Biochemist: The target is a Sel1 repeat family protein from Alphaproteobacteria: MRNRFVVMLLTSAVALSASFAQAATRSNGPIEMAKVEDPASEMKCLEAFVNSEFDFAHSLCLSLAQQGMPDAQLVTGLMYALGEGTEQNSNLAKLWLKEAVRNGSLEAKEALVDLKLAD

The starting antibody Fv, numbered sequentially along each chain, is: VH: EVQLVQSGAEVKKPGESLKISCKGSGYFFLMFYIGWVRQMPGKGLEWMGDIDPHNSQTTYSEKFKVQVTISADKSISTAYLQWSSLKASDTAMYYCARLRGPPRAPPNYVAKYWGQGTLVTVSS VL: DIVMTQTPLSLSVTPGQPASISCRSSQSLLDSEGDTYLHWYLQKPGQSPQLLIYKVSNRFSGVPDRFSGSGSGTDFTLKISRVEAEDVGVYYCSQSLQYPPTFGQGTKVEIK

Modelled complex:
């Protein structure tokens, strides 16, 4: 067996977001409202991802990733890498995983290595 | 910040049942597998089995699959290792470990975070 | 199961000197996509194991750069460039290519 544990992992759909990536990097002073959106919304994003509700997961997780939430950034990067809830896109996967690393995600750093997206 | 906290040491007699626990915190429990590793006194490490806490799917090393039961209670972020009838040869240190990165990355069995261990002593 | 064989089983090192531990697997740990599933753990006295290196040469977070891993196929090496007192313990190599994951017998490193 080639990859003994992969059999269960891969299903996917499509989205786009170049302008959102640009917005996520803007330095217009963050509003406290962005920080108040809130571990409960991030938990919903993670739960949707785990439950394979990929269209909802991608929509919610991308929105939270653009607000700088590191677990949402990780999951958004994974969904782009695997084409879950969006079309597979290695460049967007790398973008979001690197942003998650910048915000302290050890899991994103390891995902970059495992997915062969590390520089 | 990632922590795996195991239940305390146990002293048991052969034939008794036992359930030990591993509580995860500092991460989203359902995204990561929990594995169990045995270390017999003065010996190396042995993989016993693991669980995906999201769907309770378990995998066992052949040596252990009829000897123990692995389970999880996702409502309290806790995995369990359980014996229905202990033997003296079950005397060992038992570790839990968080296995791989996010569930959708290519899978590997890399144990990145470990519990503190639970010493189980079974004496006749 | 893939058998992992470590040499030496015990190593006494003068502080500040290098140490080298070999690990051999009974079959190649390279998968079809070019990844090699060989990892290294350290178990310090009285502690649980801790990950040092995954996939041959990748240091885990917080692991000092005096630890390095190398090798391919079936032959792998962990090197400590300058052994310190905190490096004492038992080192295990492990494979995760084929279920179940398996470990070498361990190499006990001591300061002399």
């Amino acid at each position: 067996m080639r990859n003994r544990f992969v059999v269960m992992l891969l299903t996917s759909a499509v989205a786009l977001s170049a302008s959102f990536a640009q917005a996520a990097t803007r330095s217009n002073g963050p509003i406290e409202m962005a920080k108040v959106e809130d571990p409960a919304s991030e938990m919903k994003c993670l739960e949707a991802f785990v439950n394979s509700e990929f269209d909802f997961a991608h929509s919610l997780c991308l929105s939270l990733a653009q607000q700088g939430m590191p677990d949402a950034q990780l999951v958004t990067g994974l969904m782009y890498a695997l084409g879950e809830g969006t079309e597979q896109n290695s460049n967007l996967a790398k973008l979001w995983l690197k942003e998650a690393v910048r915000n302290g995600s050890l899991e994103a750093k390891e995902a970059l290595v495992d997915l062969k997206l590390a520089d | 910040e990632v922590q795996l906290v195991q239940s305390g040491a146990e002293v048991k007699k052969p034939g008794e049942s036992l359930k030990i626990s591993c509580k995860g915190s500092g991460y989203f429990f359902l995204m990561f597998y929990i594995g169990w590793v045995r270390q017999m006194p003065g010996k190396g490490l042995e993989w016993m089995g693991d669980i995906d806490p999201h769907n309770s799917q378990t995998t066992y090393s052949e040596k252990f699959k009829v000897q123990v039961t692995i389970s999880a209670d996702k409502s309290i972020s806790t995995a369990y290792l359980q014996w229905s009838s202990l033997k003296a040869s079950d005397t060992a240190m038992y570790y839990c470990a968080r296995l791989r990165g996010p569930p959708r990355a290519p899978p590997n069995y890399v144990a990145k975070y470990w519990g503190q261990g639970t010493l189980v002593t079974v004496s006749s | 199961d893939i058998v992992m064989t470590q040499t030496p089983l015990s190593l006494s090192v003068t502080p500040g000197q290098p140490a080298s531990i070999s690990c051999r697997s009974s079959q190649s740990l390279l998968d079809s996509e070019g990844d090699t599933y060989l990892h290294w753990y350290l178990q310090k006295p009285g502690q649980s194991p801790q990950l040092l290196i995954y996939k041959v040469s990748n240091r885990f977070s917080g692991v000092p750069d005096r630890f390095s891993g190398s090798g391919s196929g079936t032959d792998f090496t962990l090197k400590i460039s300058r052994v310190e007192a905190e490096d004492v313990g038992v080192y295990y190599c492990s494979q995760s290519l084929q279920y179940p994951p398996t470990f070498g017998q361990g190499t006990k490193v001591e300061i002399k």

Structural biologist: Every structure and outcome here is predicted, and none is measured.

Biochemist: What does the first trial, VH p.Pro106Asn/p.Pro107Tyr, do?

Structural biologist: Predicted binding is about the same, so the starting design remains the incumbent, our best so far. VH Pro107 only grazes target Phe5, and although the pose shifts, neither new residue finds a steady partner.

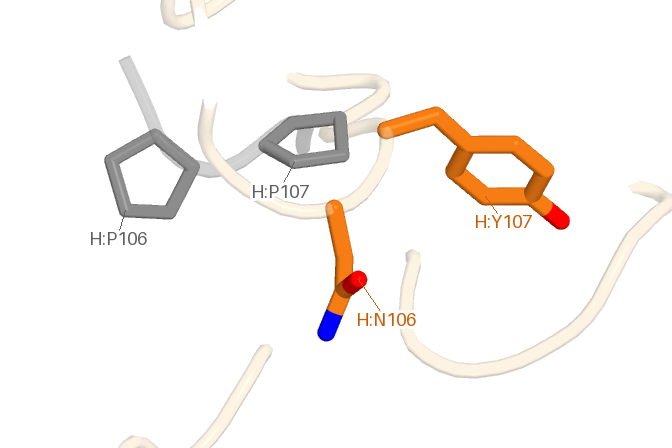
VH p.Pro106Asn/p.Pro107Tyr is shown with the old binder laid onto the new pose, old side chains gray and new ones orange, while target residues, blue in close-ups, are too distant to draw. In every panel, a dashed line is a polar contact in that particular model; the description keeps to bonds found in a majority of the models.

Biochemist: And VH p.Phe28Trp, in CDR-H1?

Structural biologist: That is a predicted loss. VH Phe28 rests against target Met43, Leu46, Glu47 and Val50, a mostly nonpolar helical patch. Tryptophan may be too bulky there, but the variant's pose is too uncertain to tell. Phenylalanine stays.

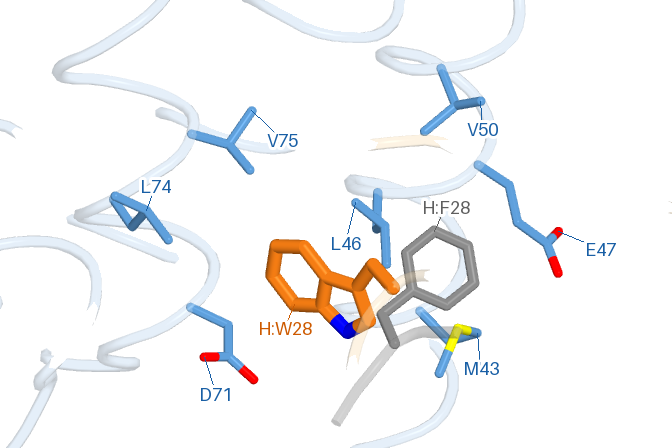
VH p.Phe28Trp is shown with target residues including Met43, Leu46, Glu47 and Val50.

Biochemist: What about VH p.Pro102Phe/p.Pro103Ala, in CDR-H3?

Structural biologist: It is predicted to bind more tightly and becomes the incumbent. VH Pro102 has no steady contact, whereas phenylalanine, in a shifted pose, reaches target Leu74, Leu78 and Ala111. VH Ala103 gives up proline's contact with target Phe49. Covering the hydrophobic patch plausibly outweighs that, though the substitutions come together.

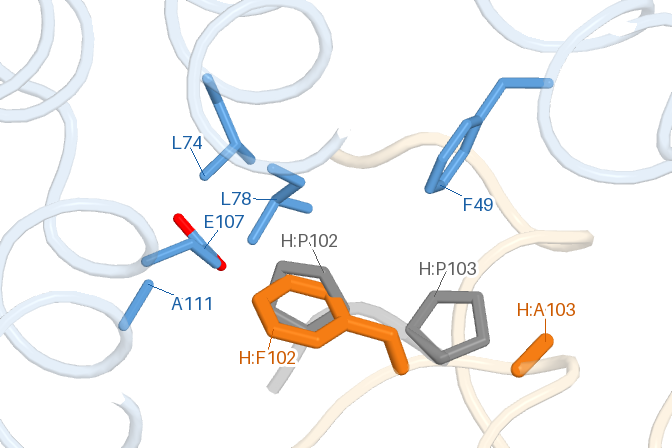
VH p.Pro102Phe/p.Pro103Ala is shown with target Phe49, Leu74, Leu78, Glu107 and Ala111.

Biochemist: How does VH p.Ala105Ile/VL p.Asn58Asp fare?

Structural biologist: The predicted gain is large, and both carry forward. VH Ile105 reaches target Leu82, which alanine does not, while VL Asp58 loses a faint touch on target Val113. Elsewhere, VH Lys112 meets target Leu106, and VL Glu33 trades a backbone hydrogen bond to target Lys116 for packing. Added nonpolar contact may help, but neither substitution can be credited alone.

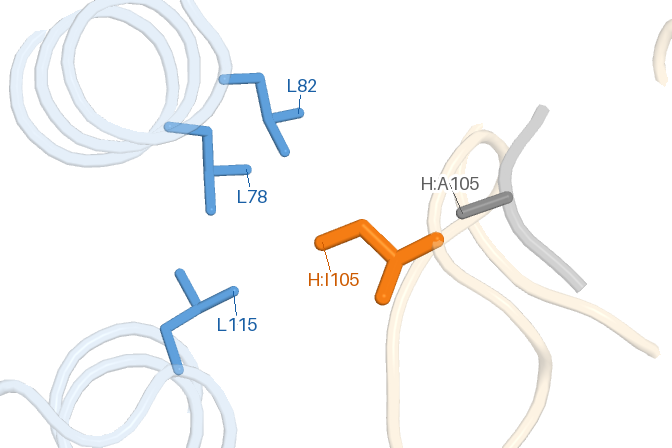
VH p.Ala105Ile is shown with target Leu78, Leu82 and Leu115.

Biochemist: And VH p.Lys112Ser?

Structural biologist: A predicted gain makes this the incumbent. VH Lys112 lies against target Leu106 and Glu110 and forms salt bridges with target Glu107 and Glu110. Serine merely brushes that Glu110, and VL Glu33 stops packing against target Lys116. These lost contacts do not explain the improvement.

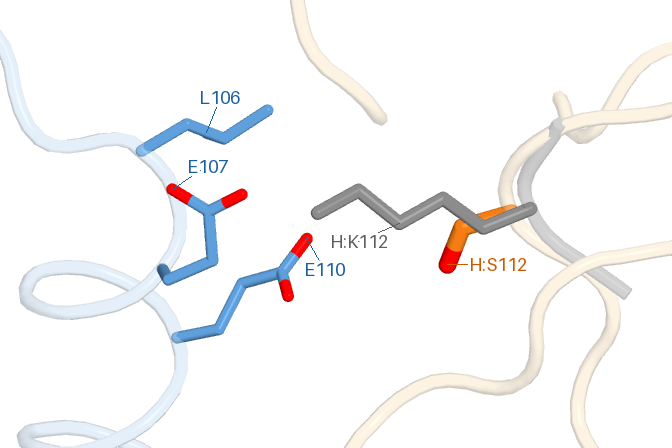
VH p.Lys112Ser is shown with target Leu106, Glu107 and Glu110.

Biochemist: What happens with VH p.Phe28Val/p.Phe102Gly?

Structural biologist: It is predicted to bind far more weakly and is dropped. VH Val28 keeps only target Leu46 from the old patch and adds target Asp71. VH Gly102 abandons target Leu74, Leu78, Glu107 and Ala111. The pose shifts, and a new salt bridge from VH Arg98 to target Glu110 apparently cannot offset removing both aromatic rings.

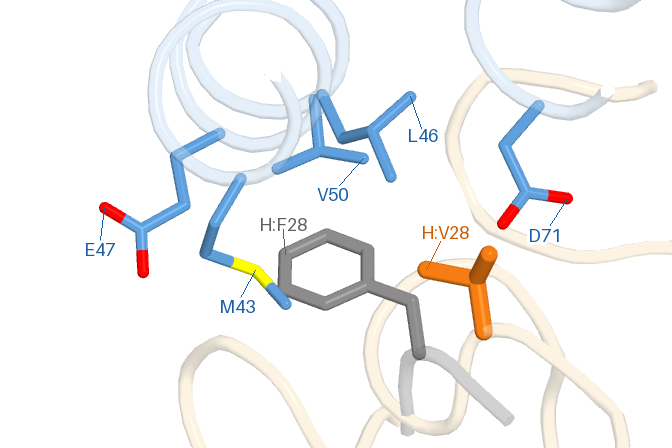
VH p.Phe28Val is shown with target Met43, Leu46, Glu47, Val50 and Asp71.

Biochemist: And VH p.Phe32Thr/p.Pro106Thr?

Structural biologist: The predicted loss is large, so the incumbent stands. VH Phe32 lies against target Glu107, which threonine fails to hold. VH Thr106 picks up target Asn3, while VL Ser61 leaves target Leu106. The missing ring is a plausible cause, though not isolated.

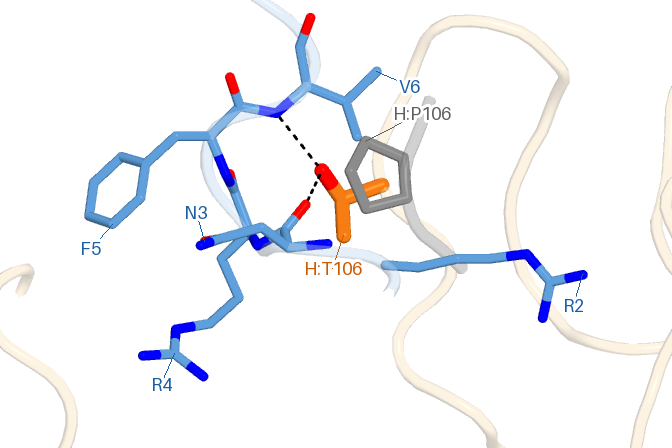
VH p.Pro106Thr is shown with target Arg2, Asn3, Arg4, Phe5 and Val6.

Biochemist: What does VH p.Arg98Ile do?

Structural biologist: Much weaker binding is predicted, so arginine stays. Its salt bridge with target Glu107 disappears, isoleucine makes no steady contact, and the antibody sits differently. That charge pair may help set the orientation.

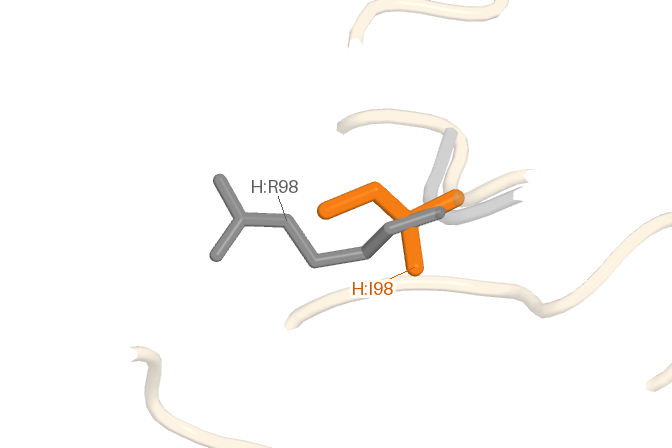
VH p.Arg98Ile is shown with the old binder laid onto the new pose and no target residue near enough to draw.

Biochemist: How about VH p.Arg100Met/VH p.Ile105Val/VL p.Glu33Asn?

Structural biologist: Together they give a predicted loss and are set aside. VH Met100 still touches target Glu110 but lacks arginine's salt bridges to it and to target Asp114. VH Val105 meets target Phe5, where isoleucine skims target Leu82. VL Asn33 turns a faint contact with target Lys116 into a backbone hydrogen bond. Removing positive charge beside an acidic helix may be the cost.

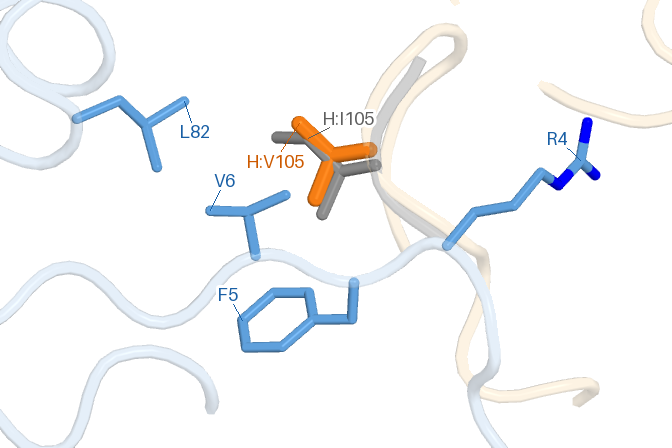
VH p.Ile105Val is shown with target Arg4, Phe5, Val6 and Leu82.

Biochemist: And VH p.Arg100Glu/VL p.Leu97Trp?

Structural biologist: This trial brings a large predicted loss, and neither is kept. Glutamate could be repelled by target Glu110 and Asp114, the partners of VH Arg100, whereas VL Leu97 has no steady contact to lose. With no reliable pose for the variant, that remains conjecture.

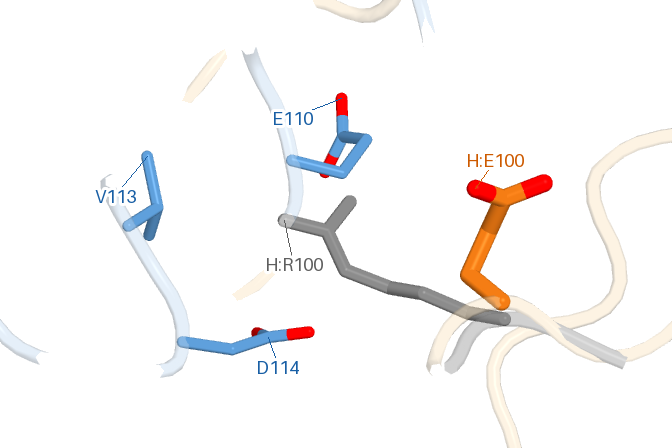
VH p.Arg100Glu is shown with target Glu110, Val113 and Asp114.

Biochemist: What of VL p.Tyr37Trp/p.Ser61Leu?

Structural biologist: Predicted binding hardly moves, and the incumbent stays. Neither ring at VL position 37 steadily engages the target, and VL Leu61 touches target Leu106 as serine does.

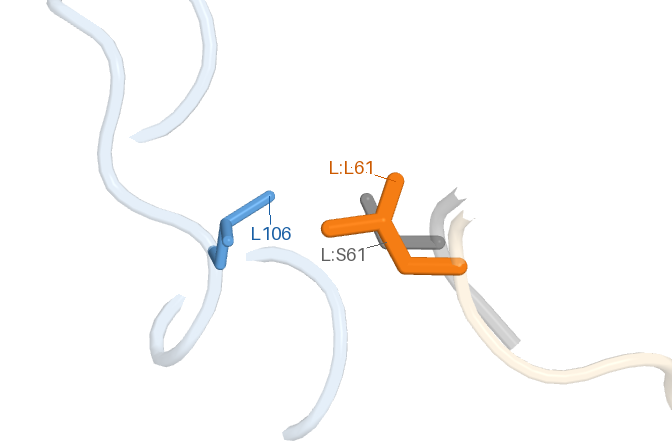
VL p.Ser61Leu is shown with target Leu106.

Biochemist: And VH p.Phe32Asn/p.Arg104Met?

Structural biologist: That variant is predicted to bind far more weakly and is discarded. The pose shifts, and VH Asn32 loses the ring's contact with target Glu107. VH Met104 preserves arginine's packing against target Phe49 and Phe54 but, being uncharged, forfeits the salt bridge to target Glu84. Either change could matter.

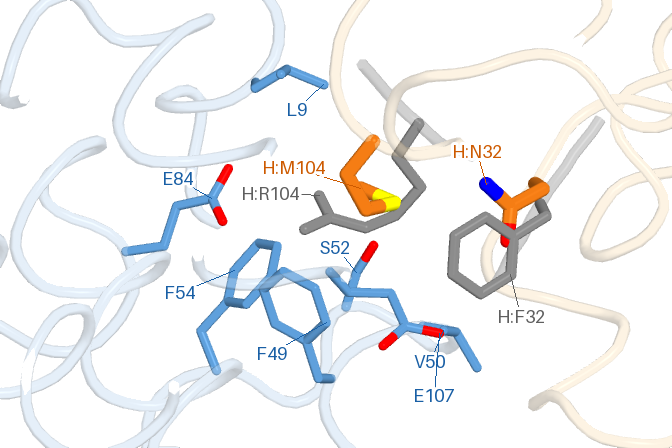
VH p.Phe32Asn/p.Arg104Met is shown with target residues including Phe49, Phe54, Glu84 and Glu107.

Biochemist: What comes of VH p.Asn108Ser/VL p.Leu97Tyr?

Structural biologist: The prediction is essentially level, so neither is adopted. VH Ser108 drops asparagine's hydrogen bond to target Asp114, VL position 97 stays unengaged, and VH Met31 gains target Val50. That hydrogen bond seems dispensable here.

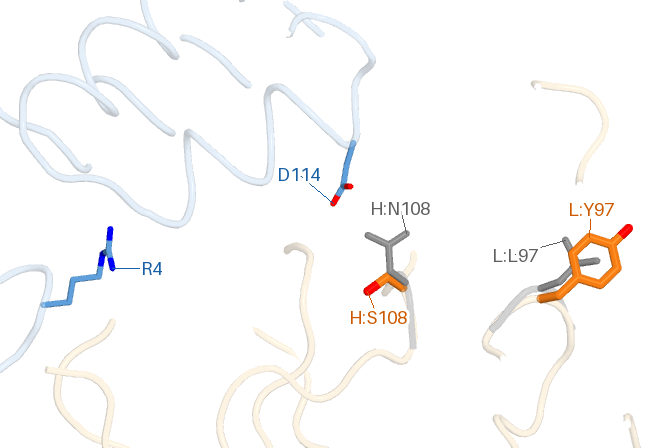
VH p.Asn108Ser/VL p.Leu97Tyr is shown with target Arg4 and Asp114.

Biochemist: And VH p.Phe102Arg?

Structural biologist: A large predicted loss leaves the incumbent in place. VH Phe102 covers target Leu74, Leu78, Glu107 and Ala111, and arginine holds none of them. Despite the glutamate, this patch appears to want a hydrophobic partner.

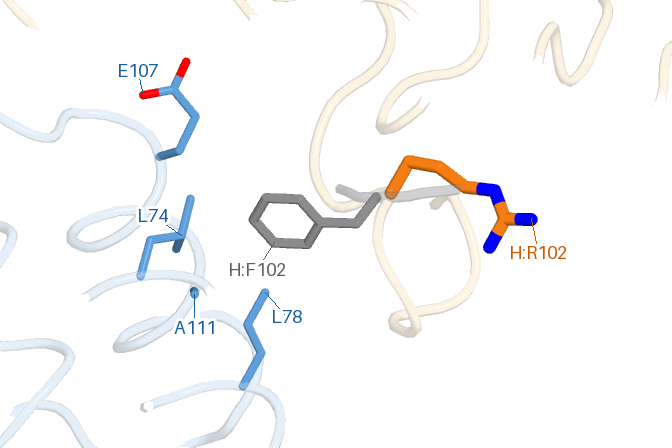
VH p.Phe102Arg is shown with target Leu74, Leu78, Glu107 and Ala111.

Biochemist: How does VH p.Phe28Tyr/VL p.Ser61Thr compare?

Structural biologist: It roughly ties the incumbent in predicted binding and is not kept. VH Tyr28 retains target Met43, Leu46, Glu47 and Val50, and VL Thr61 retains target Leu106, as suits conservative substitutions.

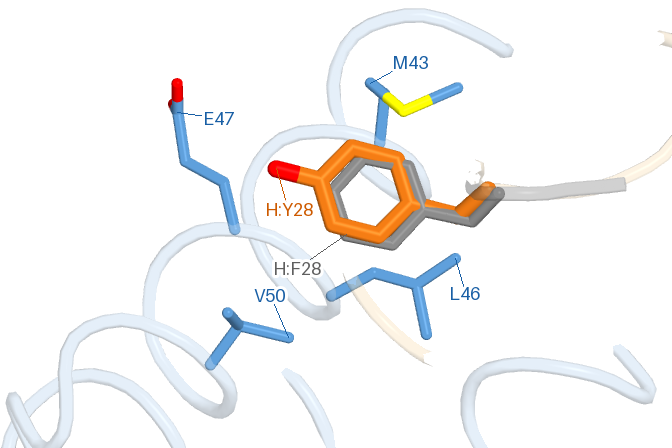
VH p.Phe28Tyr is shown with target Met43, Leu46, Glu47 and Val50.

Biochemist: And VH p.Phe28Tyr alone?

Structural biologist: No real change is predicted, so phenylalanine stays. Tyrosine covers the same patch, and VH Met31 adds target Val50. The hydroxyl seems tolerated without offering an advantage.

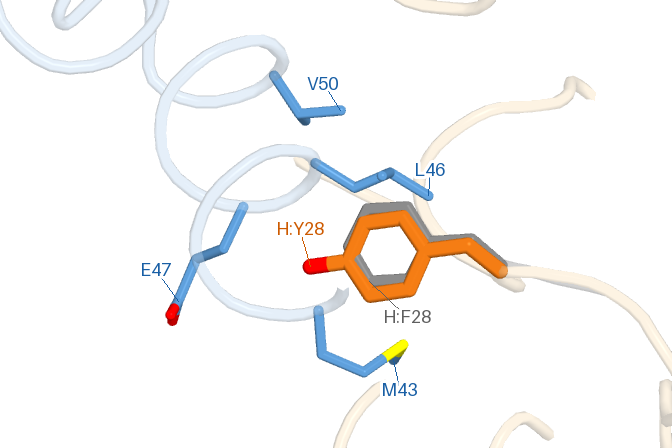
VH p.Phe28Tyr appears beside target Met43, Leu46, Glu47 and Val50.

Biochemist: What about VH p.Ala103Pro/VH p.Ile105Val/VL p.Glu33Asn?

Structural biologist: This is a predicted gain, and all three carry forward. VH Pro103 regains target Phe49, which alanine misses. VH Val105 settles against target Leu82 and Leu115, where isoleucine only skims the former. VL Asn33, like glutamate, grazes target Lys116. Packing is lost between VH Arg104 and target Phe49, and between VH Met31 and target Val75. The same valine and asparagine accompany a predicted loss with VH p.Arg100Met, suggesting that keeping VH Arg100, restoring VH Pro103, or both make the difference.

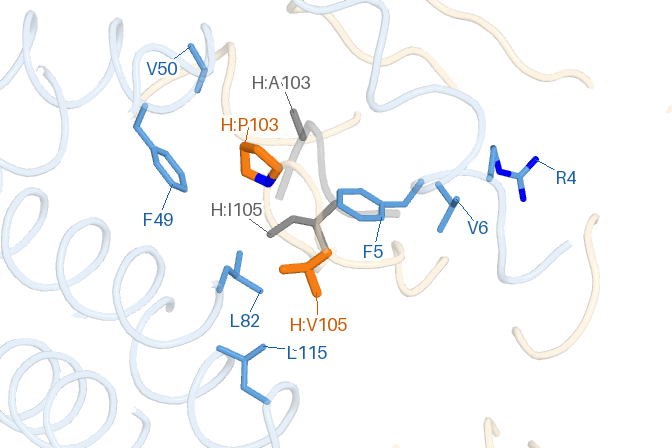
VH p.Ala103Pro/p.Ile105Val is shown with target residues including Phe49, Leu82 and Leu115.

Biochemist: Which design is best overall?

Structural biologist: This incumbent, predicted to bind far more tightly than the start. It carries VH p.Pro102Phe/p.Ala105Val/p.Lys112Ser and VL p.Glu33Asn/p.Asn58Asp: VH: EVQLVQSGAEVKKPGESLKISCKGSGYFFLMFYIGWVRQMPGKGLEWMGDIDPHNSQTTYSEKFKVQVTISADKSISTAYLQWSSLKASDTAMYYCARLRGFPRVPPNYVASYWGQGTLVTVSS VL: DIVMTQTPLSLSVTPGQPASISCRSSQSLLDSNGDTYLHWYLQKPGQSPQLLIYKVSDRFSGVPDRFSGSGSGTDFTLKISRVEAEDVGVYYCSQSLQYPPTFGQGTKVEIK

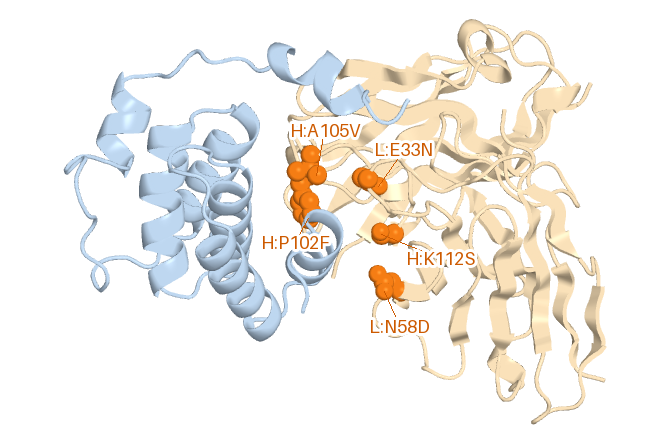
The whole final complex is shown with the target pale blue, the binder pale orange and side chains that differ from the start as orange spheres.

Biochemist: So what does this target want from a binder?

Structural biologist: The predictions favor aromatic rings on its nonpolar helical patches: phenylalanine or tyrosine at VH position 28, by target Leu46 and Val50, and VH Phe102 over target Leu74, Leu78 and Ala111. They also favor positive charge facing its acidic residues, most clearly VH Arg98 with target Glu107.

Less directly, combined substitutions support VH Arg100 with target Glu110 and Asp114, VH Arg104 with target Glu84, VH Phe32 against target Glu107, VH Pro103 against target Phe49, and a branched nonpolar residue at VH position 105 near target Leu82.

The predictions argue against tryptophan at VH position 28, arginine at VH position 102, stripping away the rings, and neutralizing or reversing those arginines' charges. Yet a salt bridge is not always worth keeping: at VH position 112, they favor serine over lysine.